Mutations in a nanobody against a HicB-like antitoxin

The target is a bacterial HicB-like antitoxin of toxin-antitoxin system domain-containing protein.

Target sequence: MRYFIALVHKDRDSAFGISFPDLPAVFSAADEEEDLTACAIEALRLWAEDEILPMPSSYDEISSRQDIRTQLAEGAFLTRVPFIEDTTRTVRANVTFDKGMLEAIDKAAKERGLTRSAFLASAARKDIEAA

Starting nanobody, numbered sequentially: EVQLVESGGRLVRTGGSLRLSCAASGYIGKFYYMGWFRQAPGKEREVVAAIFLRLGLTWYADSVKGRFTISRDNAKNTVYLQMNSLKPEDTAVYYCARYDGNTIVGTRPERFDYWGQGTQVTVSS

In silico complex, binder last:
Amino acid sequence: MRYFIALVHKDRDSAFGISFPDLPAVFSAADEEEDLTACAIEALRLWAEDEILPMPSSYDEISSRQDIRTQLAEGAFLTRVPFIEDTTRTVRANVTFDKGMLEAIDKAAKERGLTRSAFLASAARKDIEAA
Amino acid sequence: EVQLVESGGRLVRTGGSLRLSCAASGYIGKFYYMGWFRQAPGKEREVVAAIFLRLGLTWYADSVKGRFTISRDNAKNTVYLQMNSLKPEDTAVYYCARYDGNTIVGTRPERFDYWGQGTQVTVSS
């Protein structure tokens, strides 16, 4: 998992604008603060469909740029965006659950038309990306 | 329906300046991007500049950075392209384009939904 730095702008009663110092051709917007991370992650995913993501710059590298300092002084802020890279490579992992919990997991996966593994991966992704 | 009308293209000399306009009409969504694209003879259509109209964030192709400025007049629903220090390589049909959405990744023509008819810019030596 990698963290990209996003620069967030908020006008008075307007939405939040999202830009990425490492990806100058990528922009997003969110209506509510609660949606910032989700919108930012989606923008990174869309970019990664056709392009290689660069190595993310550190917070210190980005925050020391004069153009970024100017925007921070104007009320913009930086946030870290978690990005889980999707690969075509799977690996096996062994996990242990309480029997009742595993039965609940398998029932929920079946109701959604998912395998156990797909359900678990989806649920974990939602929790990680909501942080 | 969204309609885009470009204007301002003409013949200018190398080193000259020109301003293009793109007037938009029809439904205006909550979030949208406008872009200027150009197509020279025998070449593929390429992005020149883009703007996220609600927030005013801009992007420029390296070939025009420092020479061209995209701007907006929200009251007129109009986007401008100010072109300075024009070169013969800037000769092309210039198109205005619009994408309705909250997220744009890159500036490929395929991401834009609405297009104007184009305006010819010719830069002579």

Nothing here is assayed; every structure and every effect on binding is a model's prediction.

Round 1. We change K to H at position 30 in CDR1, where the lysine forms a salt bridge with target D31. The mutation appears inconsequential for predicted binding, and the start remains the baseline. Histidine hydrogen-bonds to the same aspartate, probably an adequate substitute.

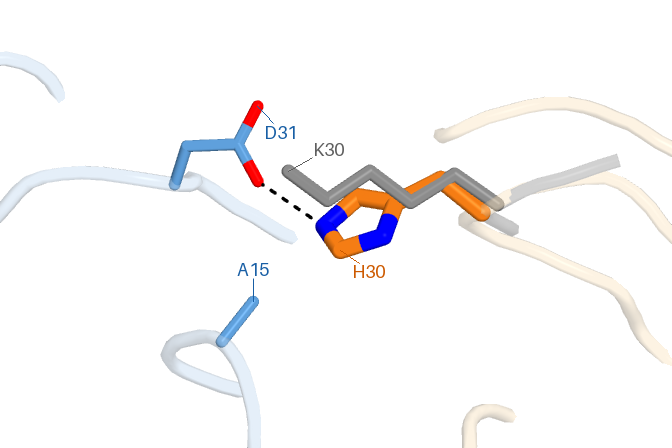
K to H at position 30, old side chain gray and new orange, with target A15 and D31 in blue. Only one of the repeated predictions is pictured each time, with dashes for its possible hydrogen bonds; the description keeps to bonds found in a majority of the models.

Round 2. We change L to F at position 55 in CDR2, where the leucine rests on target G17. This greatly strengthens predicted binding and becomes the baseline. The ring covers target H9, A15, F16 and G17. Glycine leaves room on the face of a strand, which a broad aromatic probably fills better than leucine.

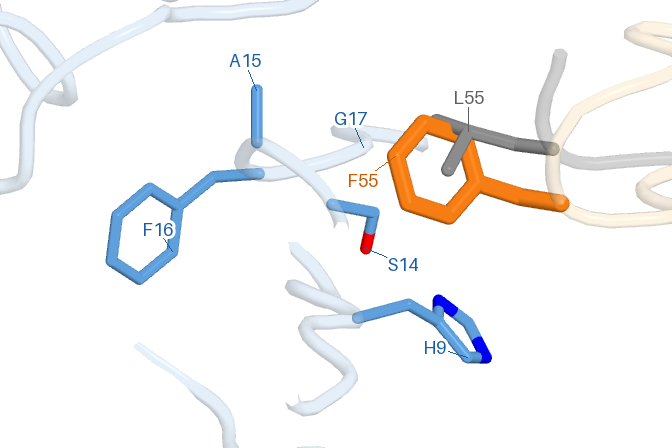
L to F at position 55, with target H9, A15, F16 and G17.

Round 3. We change F to S at position 55, replacing the ring over target H9 and A15 through G17. Predicted affinity is far lower than the baseline's, so phenylalanine stays. Serine only grazes this patch, presumably being too small and polar to cover it.

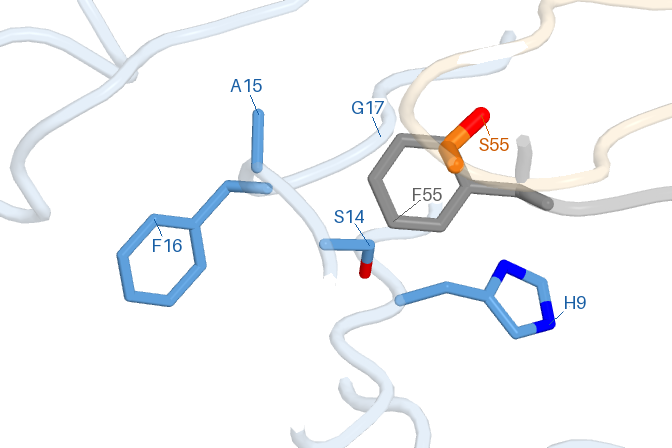
F to S at position 55, with target H9, A15, F16 and G17.

Round 4. In CDR3 we change N to P at position 102 and I to V at position 104. The original residues pair backbone to backbone with target A29 and F27, respectively. This binder is predicted to bind more weakly than the baseline and is dropped. Both pairings survive, but asparagine's extra hydrogen bond to A29 and isoleucine's packing against F27 disappear. Either loss could be responsible.

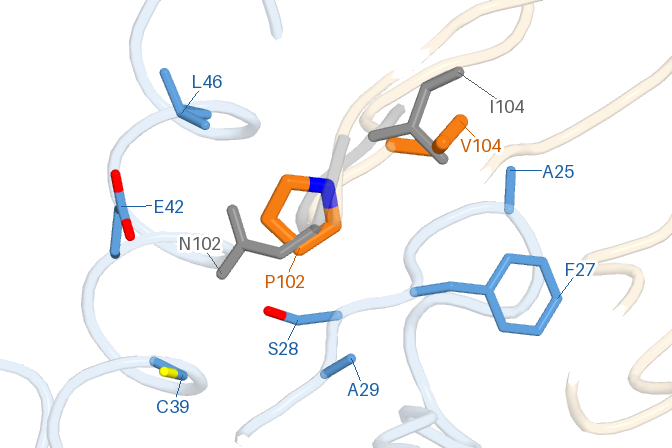
N to P at position 102 and I to V at position 104, with target F27, S28 and A29.

Round 5. We change Y to W at position 33 in CDR1 and T to R at position 107 in CDR3. The tyrosine lies against target F27, while the threonine brushes target A25. The pair appears highly detrimental to modelled binding and is discarded. Tryptophan still meets F27, and arginine finds no lasting partner. The contacts do not explain the loss.

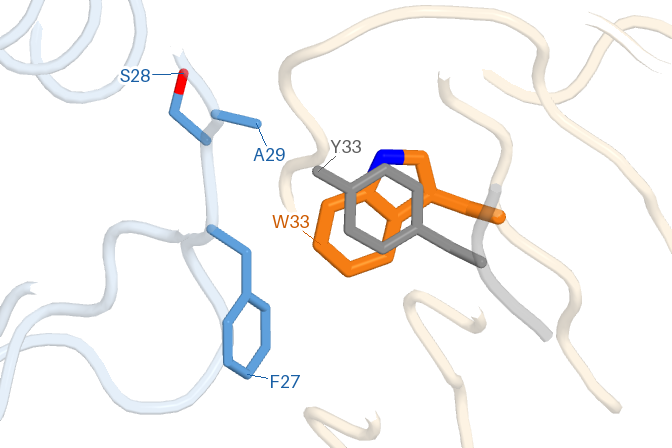
Y to W at position 33, with target F27, S28 and A29.

Round 6. We change Y to K at position 33, beside target F27, and R to Y at position 108 in CDR3, where the arginine just reaches target D50 and E51. Together they sharply weaken predicted binding, and the baseline stands. The model cannot place this binder reliably, so its contacts cannot be read. Putting a charge beside a phenyl ring could hurt, as could removing one near acidic residues.

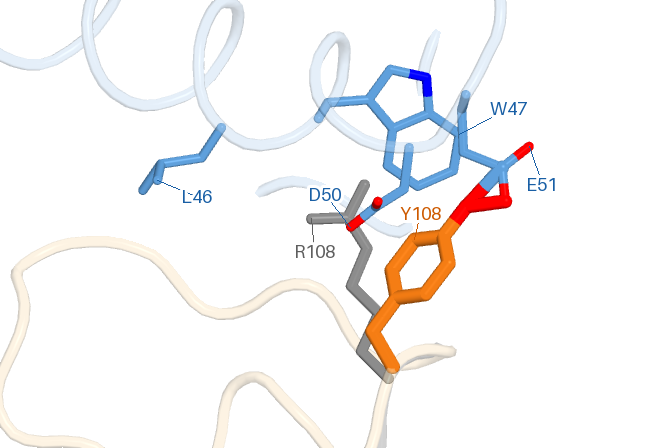
R to Y at position 108, with target L46, W47, D50 and E51.

Round 7. We change R to V at position 54 in CDR2, where the arginine lightly touches target D13 and A15. Computed affinity is far lower, so arginine stays. Valine makes no stable contact. So little lost contact hardly explains the drop, but attraction to nearby target aspartates may matter even without close packing.

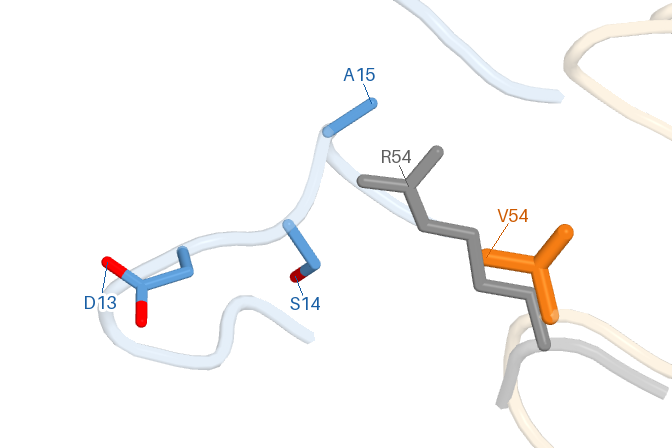
R to V at position 54, with target D13, S14 and A15.

Round 8. We change F to L at position 52 in CDR2, against target A29, and R to Q at position 111 in CDR3, which has no steady partner in the baseline. This binder is expected to bind about as strongly as the baseline, which we keep. Leucine skims target S28, glutamine skims target L46, and binder T103 gains a hydrogen bond to target E42. Small gains and losses may cancel.

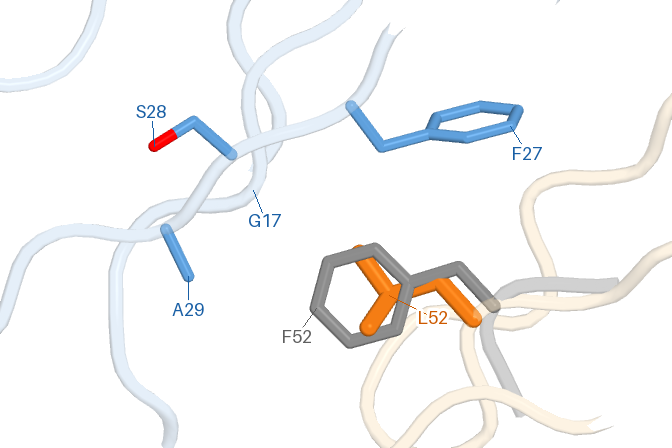
F to L at position 52, with target F27, S28 and A29.

Round 9. We change F to L at position 31 in CDR1, where the ring sits on target A15 and A29. The mutation appears detrimental to predicted binding and is not kept. Leucine holds no steady contact, binder K30 loses its salt bridge to target D31, and binder N102 loses a hydrogen bond to target A29. The ring probably both packs and steadies its neighbours.

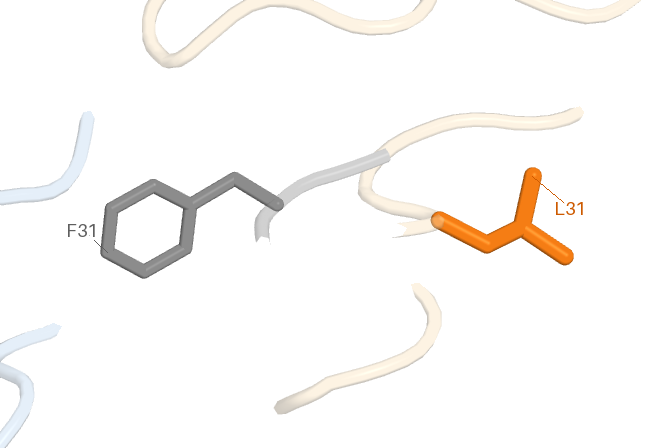
F to L at position 31, with the old binder laid onto the new pose.

Round 10. We change R to K at position 54, where arginine lies at the edge of target D13 and A15. This leaves predicted binding essentially as is, and the baseline stands. Lysine forms salt bridges with target D11 and D13. Set beside the valine result, this suggests that positive charge is what counts here.

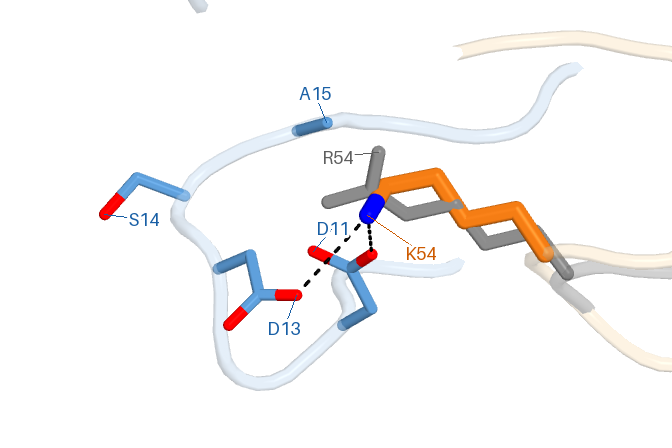
R to K at position 54, with target D11 and D13.

Round 11. We change F to K at position 52, against target A29, and G to W at position 106 in CDR3, whose backbone pairs with that of target A25. Predicted affinity is far lower, and both mutations are dropped. Lysine scarcely reaches A29. Tryptophan keeps the backbone bond and packs against target A25 and F27, while binder W59 loses its contact with F27. A charge in a nonpolar patch, crowding by the indole, or both could be at fault.

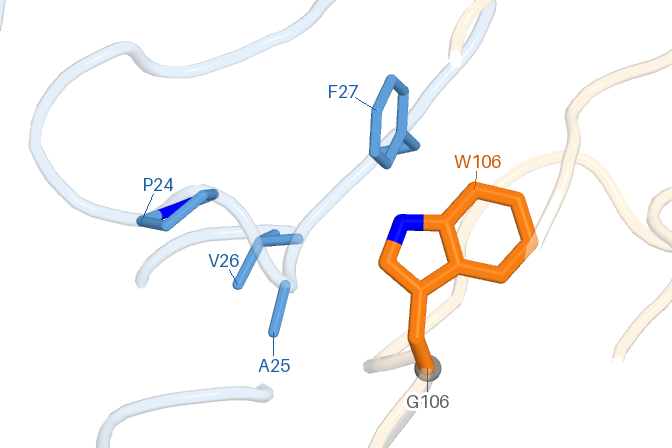
G to W at position 106, with target A25 and F27.

Round 12. We change L to T at position 57 in CDR2, where leucine spans target H9 and F27. This binder is predicted to bind more weakly than the baseline, so leucine stays. Threonine retains only F27, probably because it is too short to bridge the two.

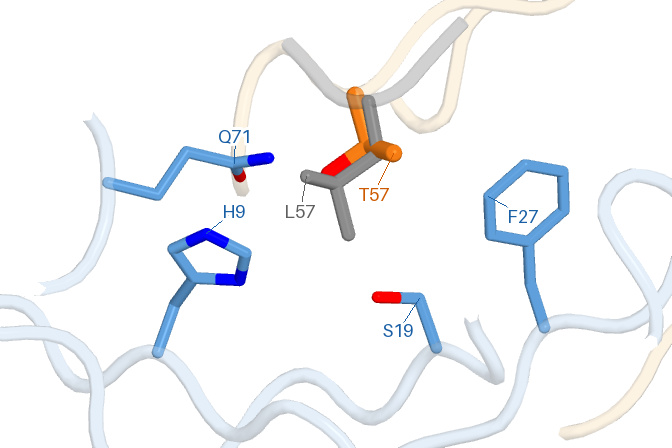
L to T at position 57, with target H9, S19 and F27.

Round 13. In CDR3 we change R to L at position 111 and F to Y at position 112, neither of which steadily touches the target. The pair appears beneficial to predicted binding and becomes the baseline. Leucine only brushes target L46, and tyrosine has no stable partner. Elsewhere, binder F52 and F55 gain packing on target F27 and K10, respectively, and binder R54 gains a salt bridge to target D13. The benefit may be indirect, and neither mutation can be credited alone.

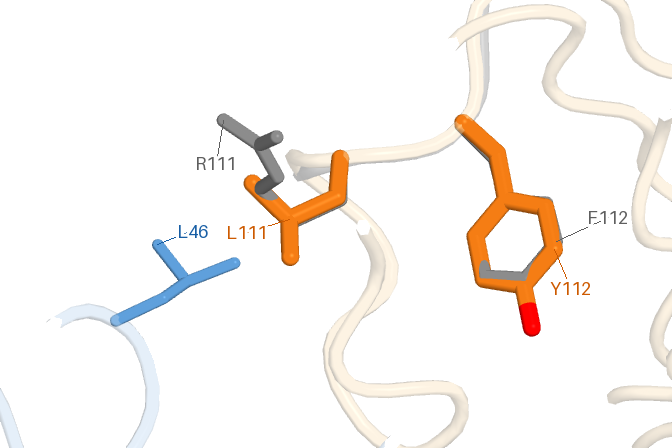
R to L at position 111 and F to Y at position 112, with target L46.

Round 14. We change L to F at position 57, against target H9 and F27. This leaves modelled binding about the same, and leucine is retained. The ring additionally reaches target G17, I18 and S19, but binder F55 loses target K10. Leucine may already supply the useful packing.

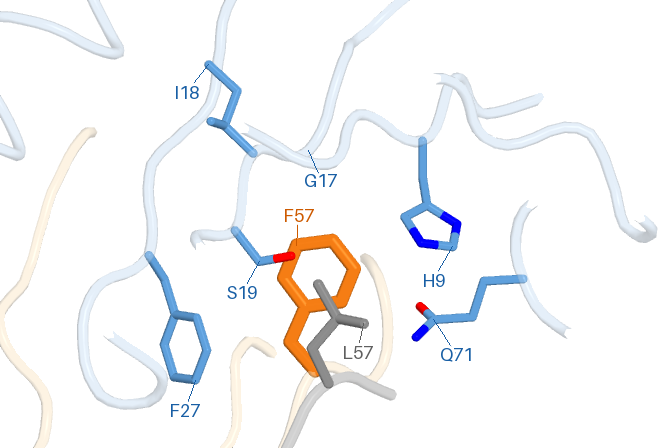
L to F at position 57, with target H9, G17, I18, S19 and F27.

Round 15. We change G to V at position 106, where glycine offers only its backbone hydrogen bond to target A25. Predicted affinity is higher, and this becomes the baseline. Valine keeps the bond and adds packing against target A25 and F27, although binder I104 no longer packs against the latter. A compact hydrophobic side chain probably fills space that glycine leaves empty.

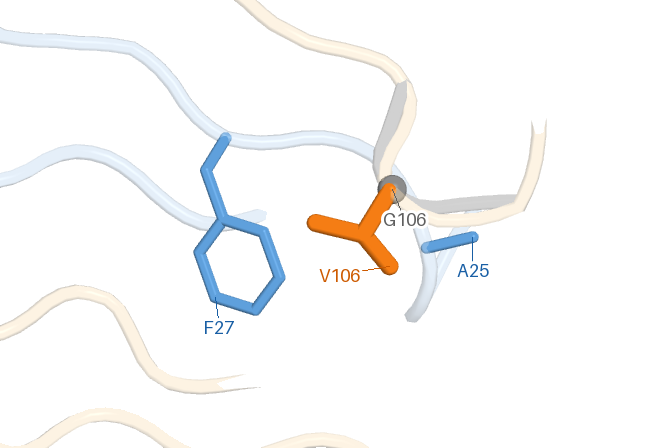
G to V at position 106, with target A25 and F27.

Round 16. We change Y to L at position 33 and V to G at position 106. Both original residues touch target F27, and valine also covers target A25. This binder is expected to bind far more weakly than the baseline and is dropped. Leucine still meets F27, but valine's packing is gone, and binder K30, F31 and F52 lose packing around target A29 and D31. The loss seems larger than undoing round 15 would explain, suggesting that the tyrosine matters too.

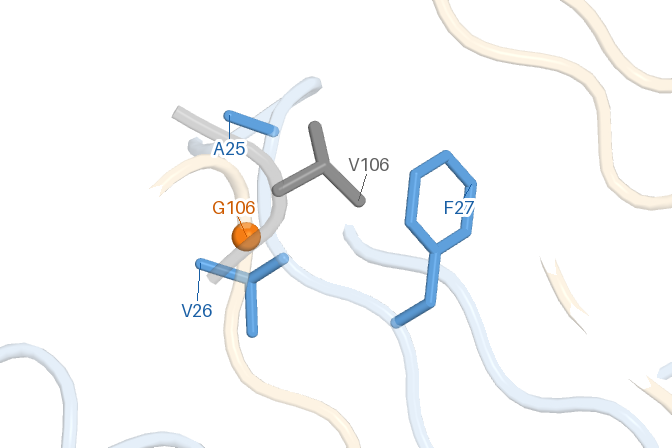
V to G at position 106, with target A25, V26 and F27.

Round 17. We change K to R at position 30, where lysine lies against target D31 in a salt bridge. The mutation appears inconsequential for predicted binding, and lysine stays. Arginine makes the same contacts. Given the histidine result, a polar partner for this aspartate seems sufficient.

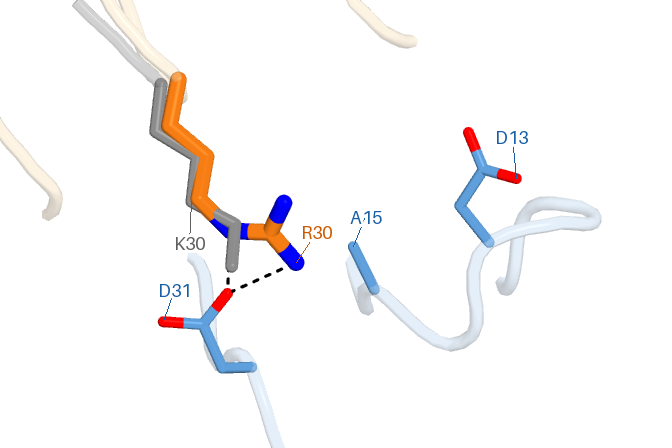
K to R at position 30, with target D13, A15 and D31.

Round 18. We change R to K at position 108, where arginine now forms a salt bridge with target D50 and hydrogen-bonds to the backbone of target L46 and W47. This leaves predicted binding much as it is, and the baseline stands. Lysine loses only the bond to W47, so the retained charge is probably the more important feature.

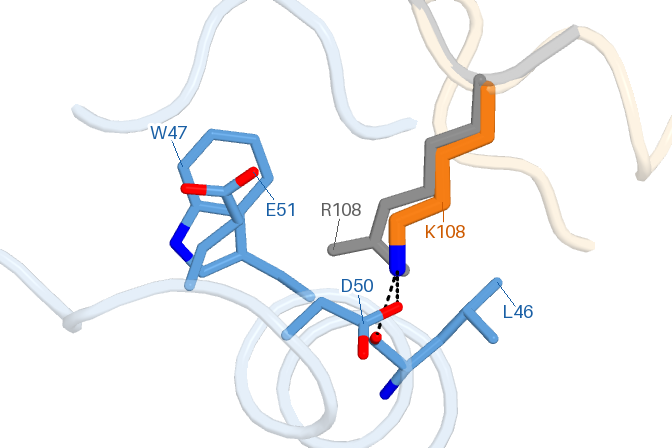
R to K at position 108, with target L46, W47 and D50.

The best design is the baseline from round 15, predicted to bind far better than the start. It carries L to F at position 55, G to V at position 106, R to L at position 111 and F to Y at position 112.

Final nanobody: EVQLVESGGRLVRTGGSLRLSCAASGYIGKFYYMGWFRQAPGKEREVVAAIFLRFGLTWYADSVKGRFTISRDNAKNTVYLQMNSLKPEDTAVYYCARYDGNTIVVTRPELYDYWGQGTQVTVSS

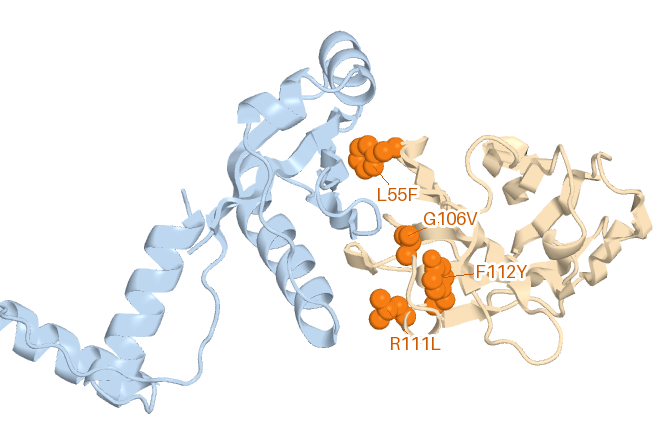
The final complex, target pale blue and binder pale orange, with side chains that differ from the start as orange spheres.

Against this target, the predictions favor a CDR3 whose backbone at positions 102, 104 and 106 pairs with target A29, F27 and A25, surrounded by well-fitted hydrophobic side chains. Single mutations support phenylalanine at binder positions 31 and 55, leucine or phenylalanine at 57, and valine at 106. Binder Y33, N102 and I104, and the L111 and Y112 pair, look worth keeping, though that evidence comes from combined mutations. Binder W59, T103 and V105 also pack in the modelled interface but are untested.

Near the target's aspartates, the predictions favor arginine or lysine at binder position 54, facing target D11 and D13. They accept either at 108, facing target D50, and lysine, arginine or histidine at 30, facing target D31. They argue against shrinking the side chains at 31, 55 or 57 and against removing the charge at 54. Less certainly, they discourage placing lysine at 33 or 52, in the nonpolar patch around target F27.